Client: The target is a Tfx family DNA-binding protein from Methanoregula: MLKKNSILTNRQKEVLRYRRDGLAQWQVAQILNVSESAISVVERAAKKNIRLAKKTLDAFYTMDARFFCTIKEGANLFEAIVMIADEANKAGFTITADPVELVRQLRTENPECINDQAVRGYIKVFIRDNGQVYFECFYE

The starting nanobody is: QVQLVESGGGLVQAGGSLRLSCAASGFKGRKYNMYWYRQAPGKEREWVAAILKDDDYQEYADSVKGRFTISRDNAKNTVYLQMNSLKPEDTAVYYCYVHQGTNYWGQGTQVTVSA

Consultant: Every structure and every effect on binding here is a computational prediction, not a measurement.

Client: Numbering each chain sequentially, does changing the binder's Asn33 to Lys help or hurt?

Consultant: It's predicted to hurt. Asn33, in CDR1, rests against the target's Asp98 and hydrogen-bonds to it, while the lysine variant has no reliable placement. A positive charge might seem to suit aspartate, but lysine is probably too long for this close contact.

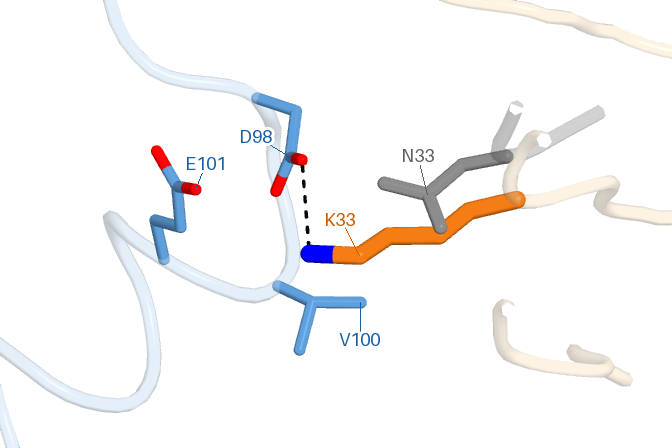
Asn33 to Lys, with the old side chain gray, the new one orange, and target Asp98, Val100 and Glu101 blue. Each close-up shows one of several predicted models, with close polar atoms joined by dashes; the text goes by what most predictions agree on, which may be fewer bonds.

Client: Is it a better or worse binder after Glu59 to Ser?

Consultant: Worse, by prediction. Glu59 in CDR2 lies against the target's Phe78, and with serine the binding arrangement becomes uncertain. Serine may be too short to cover that ring. The starting sequence remains the working design.

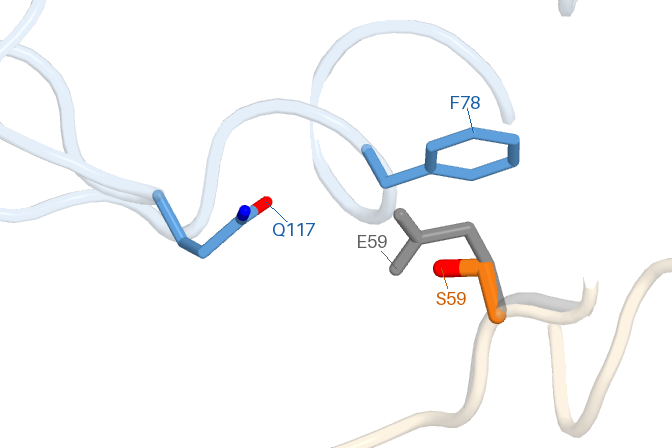
Glu59 to Ser, overlaid on the earlier pose, near target Phe78 and Gln117.

Client: Would you rate Thr102 to Arg positive, negative or null for affinity?

Consultant: Positive, most likely, as modelled. In CDR3, threonine has no steady contact, and arginine only grazes the target's Asn89. The binder shifts, however: Tyr37 and Trp47 gain backbone-mediated hydrogen bonds with target Phe78 and Glu79, and Glu59 forms a salt bridge with target Arg107. Its Glu44 also escapes the like-charged target Glu87. These gains may outweigh losing Arg45's salt bridge to target Asp86 and Trp47's contact with target Val82. Arg102 enters the working design.

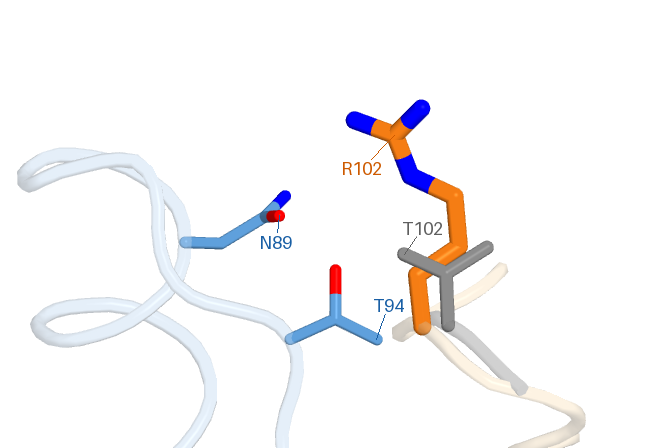
Thr102 to Arg near target Asn89 and Thr94, with the old binder overlaid on the new pose.

Client: Is binding preserved with Asn103 to Ser?

Consultant: Yes, predicted binding is essentially preserved. This CDR3 asparagine touches the target's Ala85 and hydrogen-bonds to its Asp86. Serine keeps that bond and the binder's Trp105 adds another to Asp86, perhaps offsetting the lost packing. The working design keeps Asn103.

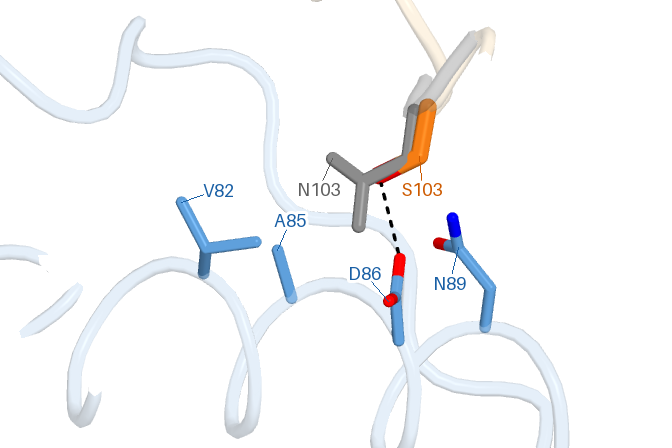
Asn103 to Ser beside target Val82, Ala85, Asp86 and Asn89.

Client: How would Tyr35 to Arg change the interaction?

Consultant: It's expected to weaken it, so Tyr35 stays. This CDR1 ring sits against the target's Phe78 and Pro99, with hydrogen bonds to Asp98 and the Val100 backbone. Arginine gives no dependable complex, plausibly because a charged group suits this largely nonpolar patch poorly.

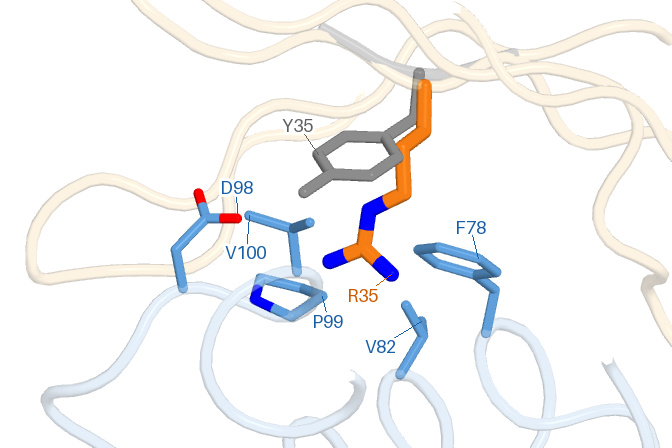
Tyr35 to Arg, overlaid on the earlier pose, among target Phe78, Asp98, Pro99 and Val100.

Client: Does Asp55 to Ser help or hurt?

Consultant: It helps, according to the prediction, and Ser55 joins the working design. Neither residue at this CDR2 position makes steady contact with the target, so the contacts don't explain the gain.

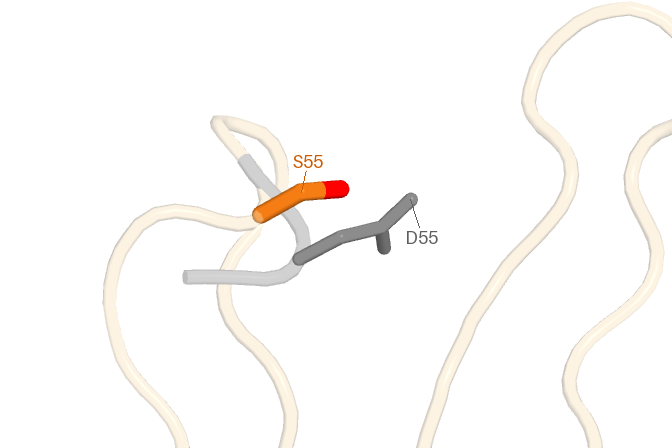
Asp55 to Ser, with no target residue close enough to draw.

Client: Is the candidate with Asn103 to Gly a better or worse binder than the working design?

Consultant: It's predicted to bind about the same, and isn't kept. Glycine gives up hydrogen bonds to the target's Asp86 and Val82 backbone, and binder Tyr97 leaves target Pro99. The binder's Trp105 again picks up Asp86, which may compensate.

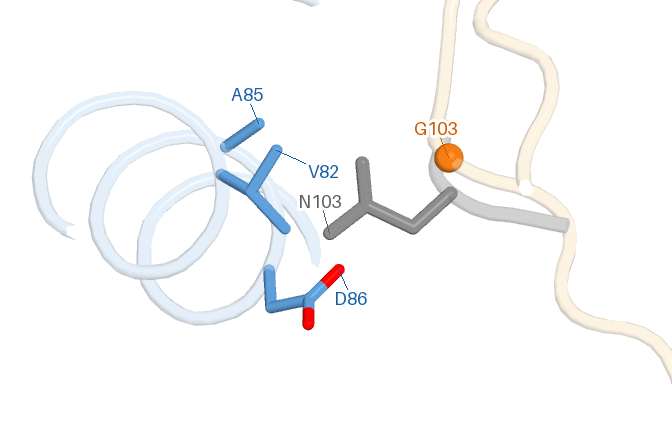
Asn103 to Gly beside target Val82, Ala85 and Asp86.

Client: How do you rate Tyr97 to Ile, Gly101 to Ser and Arg102 to Glu together?

Consultant: Strongly negative for predicted affinity. All are in CDR3: Tyr97 covers the target's Val82 and Pro99, Gly101 skims its Asn89, Thr94 and Ile95, and Arg102 brushes Asn89. The candidate can't be placed reliably and is dropped, with no single substitution identifiable as the cause.

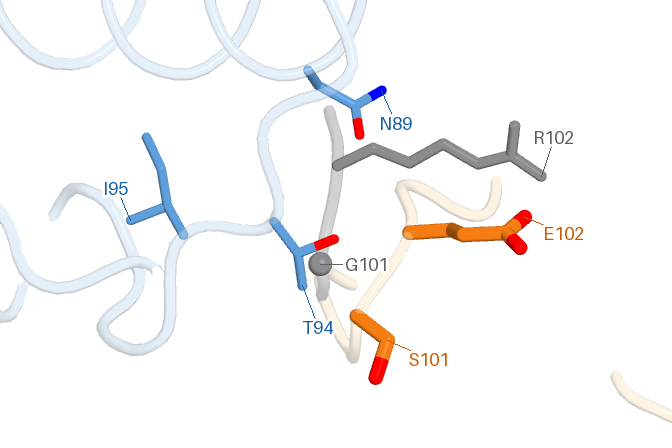
Gly101 to Ser and Arg102 to Glu near target Asn89, Thr94 and Ile95.

Client: Is binding preserved with Asn33 to Leu, His99 to Phe and Arg102 to Asn?

Consultant: No, modelled binding is greatly reduced, and no clear arrangement emerges. Asn33 hydrogen-bonds to target Asp98, and His99 in CDR3 to the target's Ile95 backbone. Leucine and phenylalanine side chains can't make those bonds. That is a plausible cause, though Arg102 changes too. None is kept.

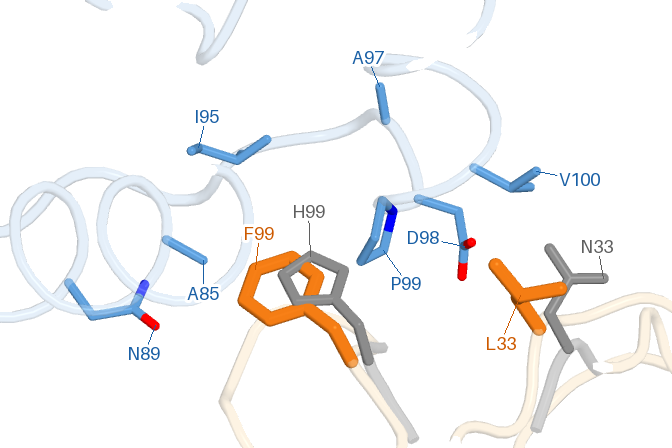
His99 to Phe and Asn33 to Leu, overlaid on the earlier pose, near target Ile95, Asp98 and Pro99.

Client: How would Leu52 to Arg, Arg102 to Trp and Asn103 to Gln change the interaction?

Consultant: They're predicted to weaken it sharply. Leu52 in CDR2 rests on the target's Val100, Arg102 lies at the edge of its Asn89, and Asn103 bonds to its Val82 and Asp86. The new contacts are uncertain. Charge beside valine or extra bulk in CDR3 could be responsible, and the working design stands.

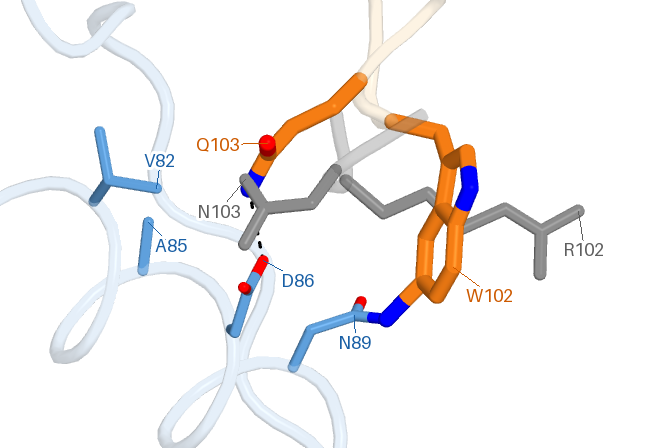
Asn103 to Gln and Arg102 to Trp near target Val82, Ala85, Asp86 and Asn89.

Client: Do Tyr35 to Phe, Tyr97 to Pro and Arg102 to Tyr help or hurt?

Consultant: They hurt badly in the prediction, leaving no trustworthy complex, and aren't kept. Phenylalanine lacks the hydroxyl Tyr35 offers target Asp98 and Val100. Proline removes the ring over target Val82 and Pro99 and may distort the binder's strand. Neither effect can be separated from replacing Arg102.

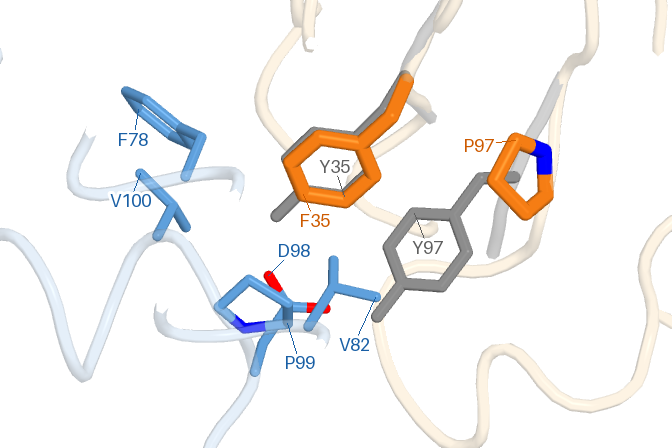
Tyr35 to Phe and Tyr97 to Pro, overlaid on the earlier pose, near target Phe78, Val82, Asp98 and Pro99.

Client: Is the binder better or worse after Ala50 to Gly, Tyr97 to Phe and Gly101 to Met?

Consultant: Far worse, as computed, so the working design is unchanged. Ala50 in CDR2 lightly touches target Phe78, Tyr97 meets target Val82 and Pro99, and Gly101 sits by target Asn89. The candidate's placement is unresolved. Methionine might crowd the interface, or Tyr97's hydroxyl might matter, but neither is isolated here.

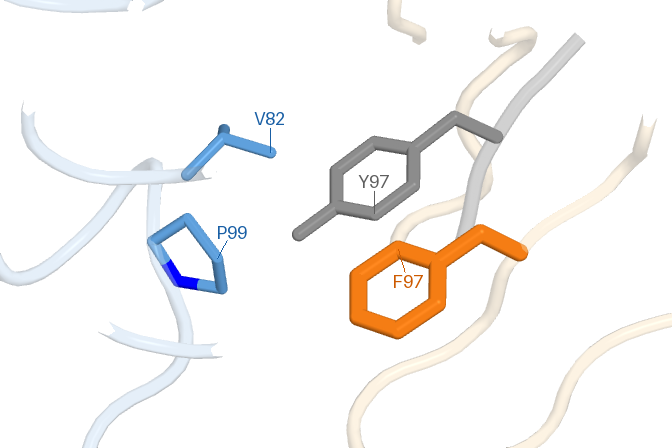
Tyr97 to Phe beside target Val82 and Pro99.

Client: Is His99 to Tyr positive, negative or null for affinity?

Consultant: Strongly positive, the prediction suggests. Tyrosine keeps histidine's hydrogen bond to the target's Ile95 backbone and its contact with Pro99, and adds packing against target Ala85 and Ile95. Binder Asp62 also gains a backbone hydrogen bond with target Gln117. The larger ring seems to fill this nonpolar site better while still supplying a polar tip. Tyr99 goes into the working design.

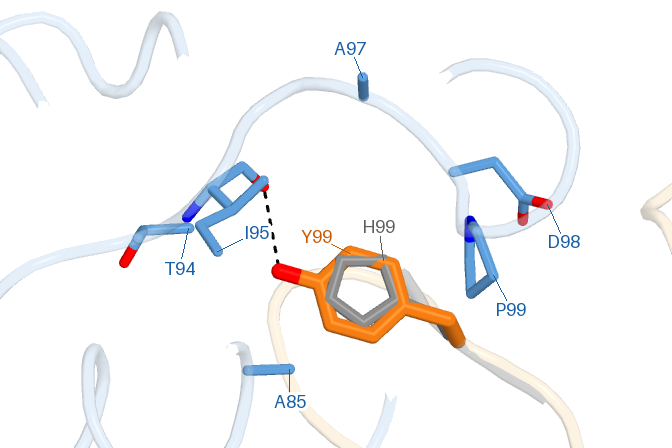
His99 to Tyr among target Ala85, Ile95, Ala97 and Pro99.

Client: Is binding preserved with Lys31 to Glu?

Consultant: Yes, it's expected to be essentially preserved. Neither side chain at this CDR1 position steadily touches the target, which probably explains why reversing the charge matters little. Lys31 stays.

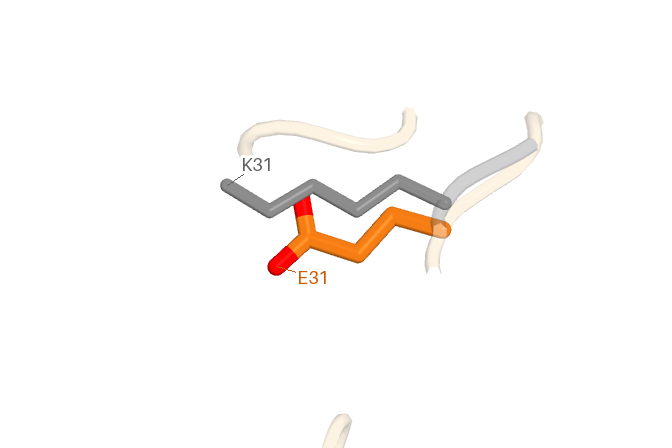
Lys31 to Glu, with no target residue near enough to show.

Client: How would Gly29 to Phe, Leu52 to Thr and Tyr57 to Glu change the interaction?

Consultant: They're predicted to strengthen it, and all enter the working design. Position 29 in CDR1 has no steady contact either way. Thr52 trades leucine's packing against target Val100 for light contact with Val100 and Arg104. Glu57 in CDR2 forms a salt bridge with that arginine, where tyrosine had no steady partner. Binder Asn33 and Tyr35 also settle against target Val100, and Tyr99 against target Ala97. The charge pairing is an attractive explanation, but the gain belongs to the set.

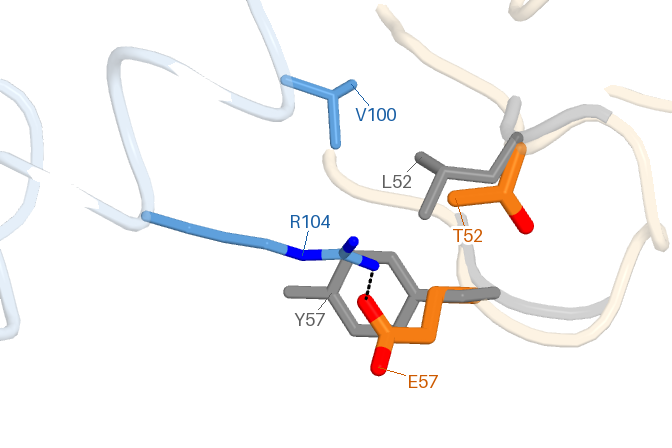
Leu52 to Thr and Tyr57 to Glu beside target Val100 and Arg104.

Client: Does Tyr35 to Leu help or hurt?

Consultant: Neither, by prediction. Leucine still meets the target's Phe78 and Val100, but loses Pro99 and tyrosine's hydrogen bonds, while binder Glu59 gains a bond to target Gln117. Taken with the arginine result, this suggests nonpolar packing matters more here than the hydroxyl. The working design keeps Tyr35.

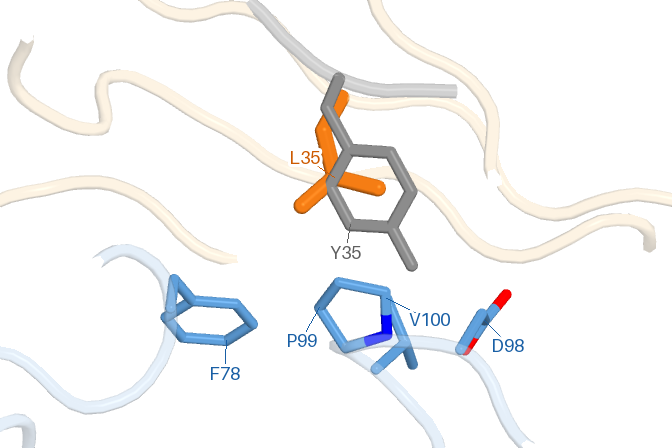
Tyr35 to Leu among target Phe78, Asp98, Pro99 and Val100.

Client: Is the binder better or worse after Tyr97 to Ser?

Consultant: It's modelled as far worse. Serine loses tyrosine's contacts with target Val82 and Pro99, and the binder shifts. Its Tyr35 and Tyr37 come away from target Phe78, and new contacts with target Asp98, Val82 and Gln117 apparently don't compensate. Tyr97 stays; its ring may help seat the neighbouring residues.

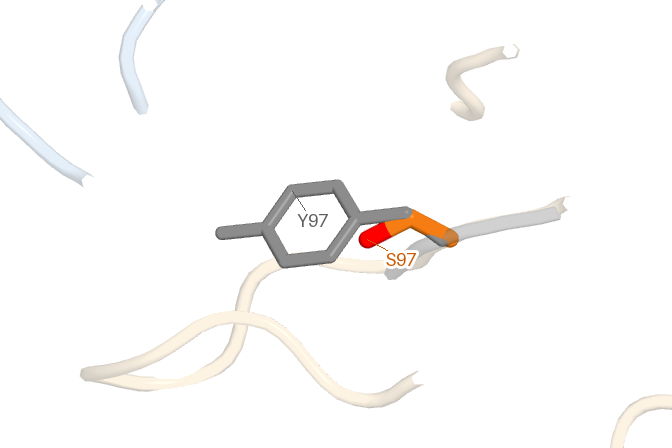
Tyr97 to Ser, with the old binder overlaid on the new pose and no target residue close enough to draw.

Client: How do you rate Tyr97 to Trp for affinity?

Consultant: Strongly negative in the prediction, so it isn't kept. Tryptophan still contacts target Val82 and Pro99, but binder Tyr99 loses target Ala97 and Asp98, and Gly101 loses its backbone hydrogen bond to target Asn89. The bigger ring may displace the rest of CDR3. Since serine also fares badly, this site seems to need a close fit.

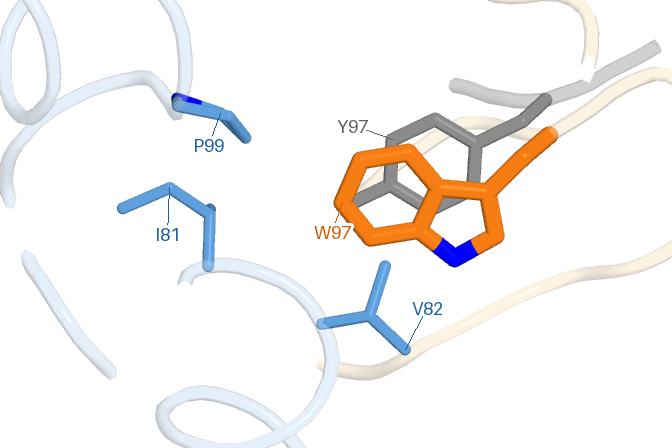
Tyr97 to Trp beside target Ile81, Val82 and Pro99.

Client: Which design is best overall?

Consultant: The one carrying Gly29 to Phe, Leu52 to Thr, Asp55 to Ser, Tyr57 to Glu, His99 to Tyr and Thr102 to Arg. It's predicted to bind far better than the start, with a confidently modelled interface.

Its sequence is: QVQLVESGGGLVQAGGSLRLSCAASGFKFRKYNMYWYRQAPGKEREWVAAITKDSDEQEYADSVKGRFTISRDNAKNTVYLQMNSLKPEDTAVYYCYVYQGRNYWGQGTQVTVSA

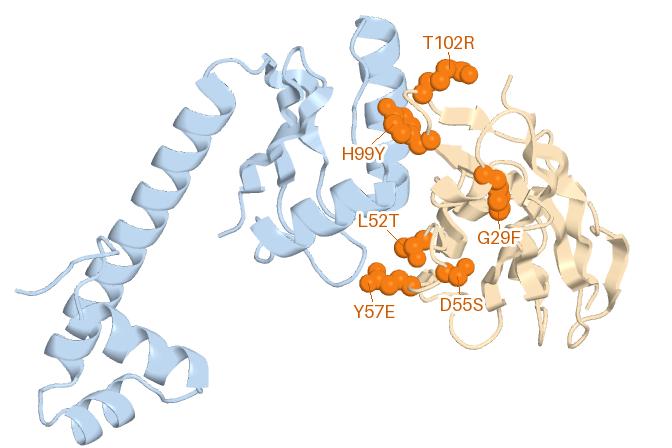
The whole final complex, with the target pale blue, the binder pale orange and side chains that differ from the start as orange spheres.

Client: What does this target want from a binder?

Consultant: The predictions favor well-fitted rings over the target's nonpolar Phe78, Val82, Ile95, Pro99 and Val100. On the binder, that means tyrosine at 97, and tyrosine at 99 for packing plus a bond to the target's backbone. Position 35 accepts tyrosine or leucine, and framework Tyr37 and Trp47 also cover target Phe78.

Around that core, they favor a short polar Asn33 facing target Asp98, and glutamates at 57 and 59 facing target Arg104 and Arg107, although Glu57's contribution isn't isolated. Binder Arg102 and Ser55 are favored despite little or no direct contact, and position 103 tolerates smaller residues.

They argue against long, positively charged side chains at binder positions 33 and 35, against shortening Glu59, and especially against making Tyr97 smaller or bulkier.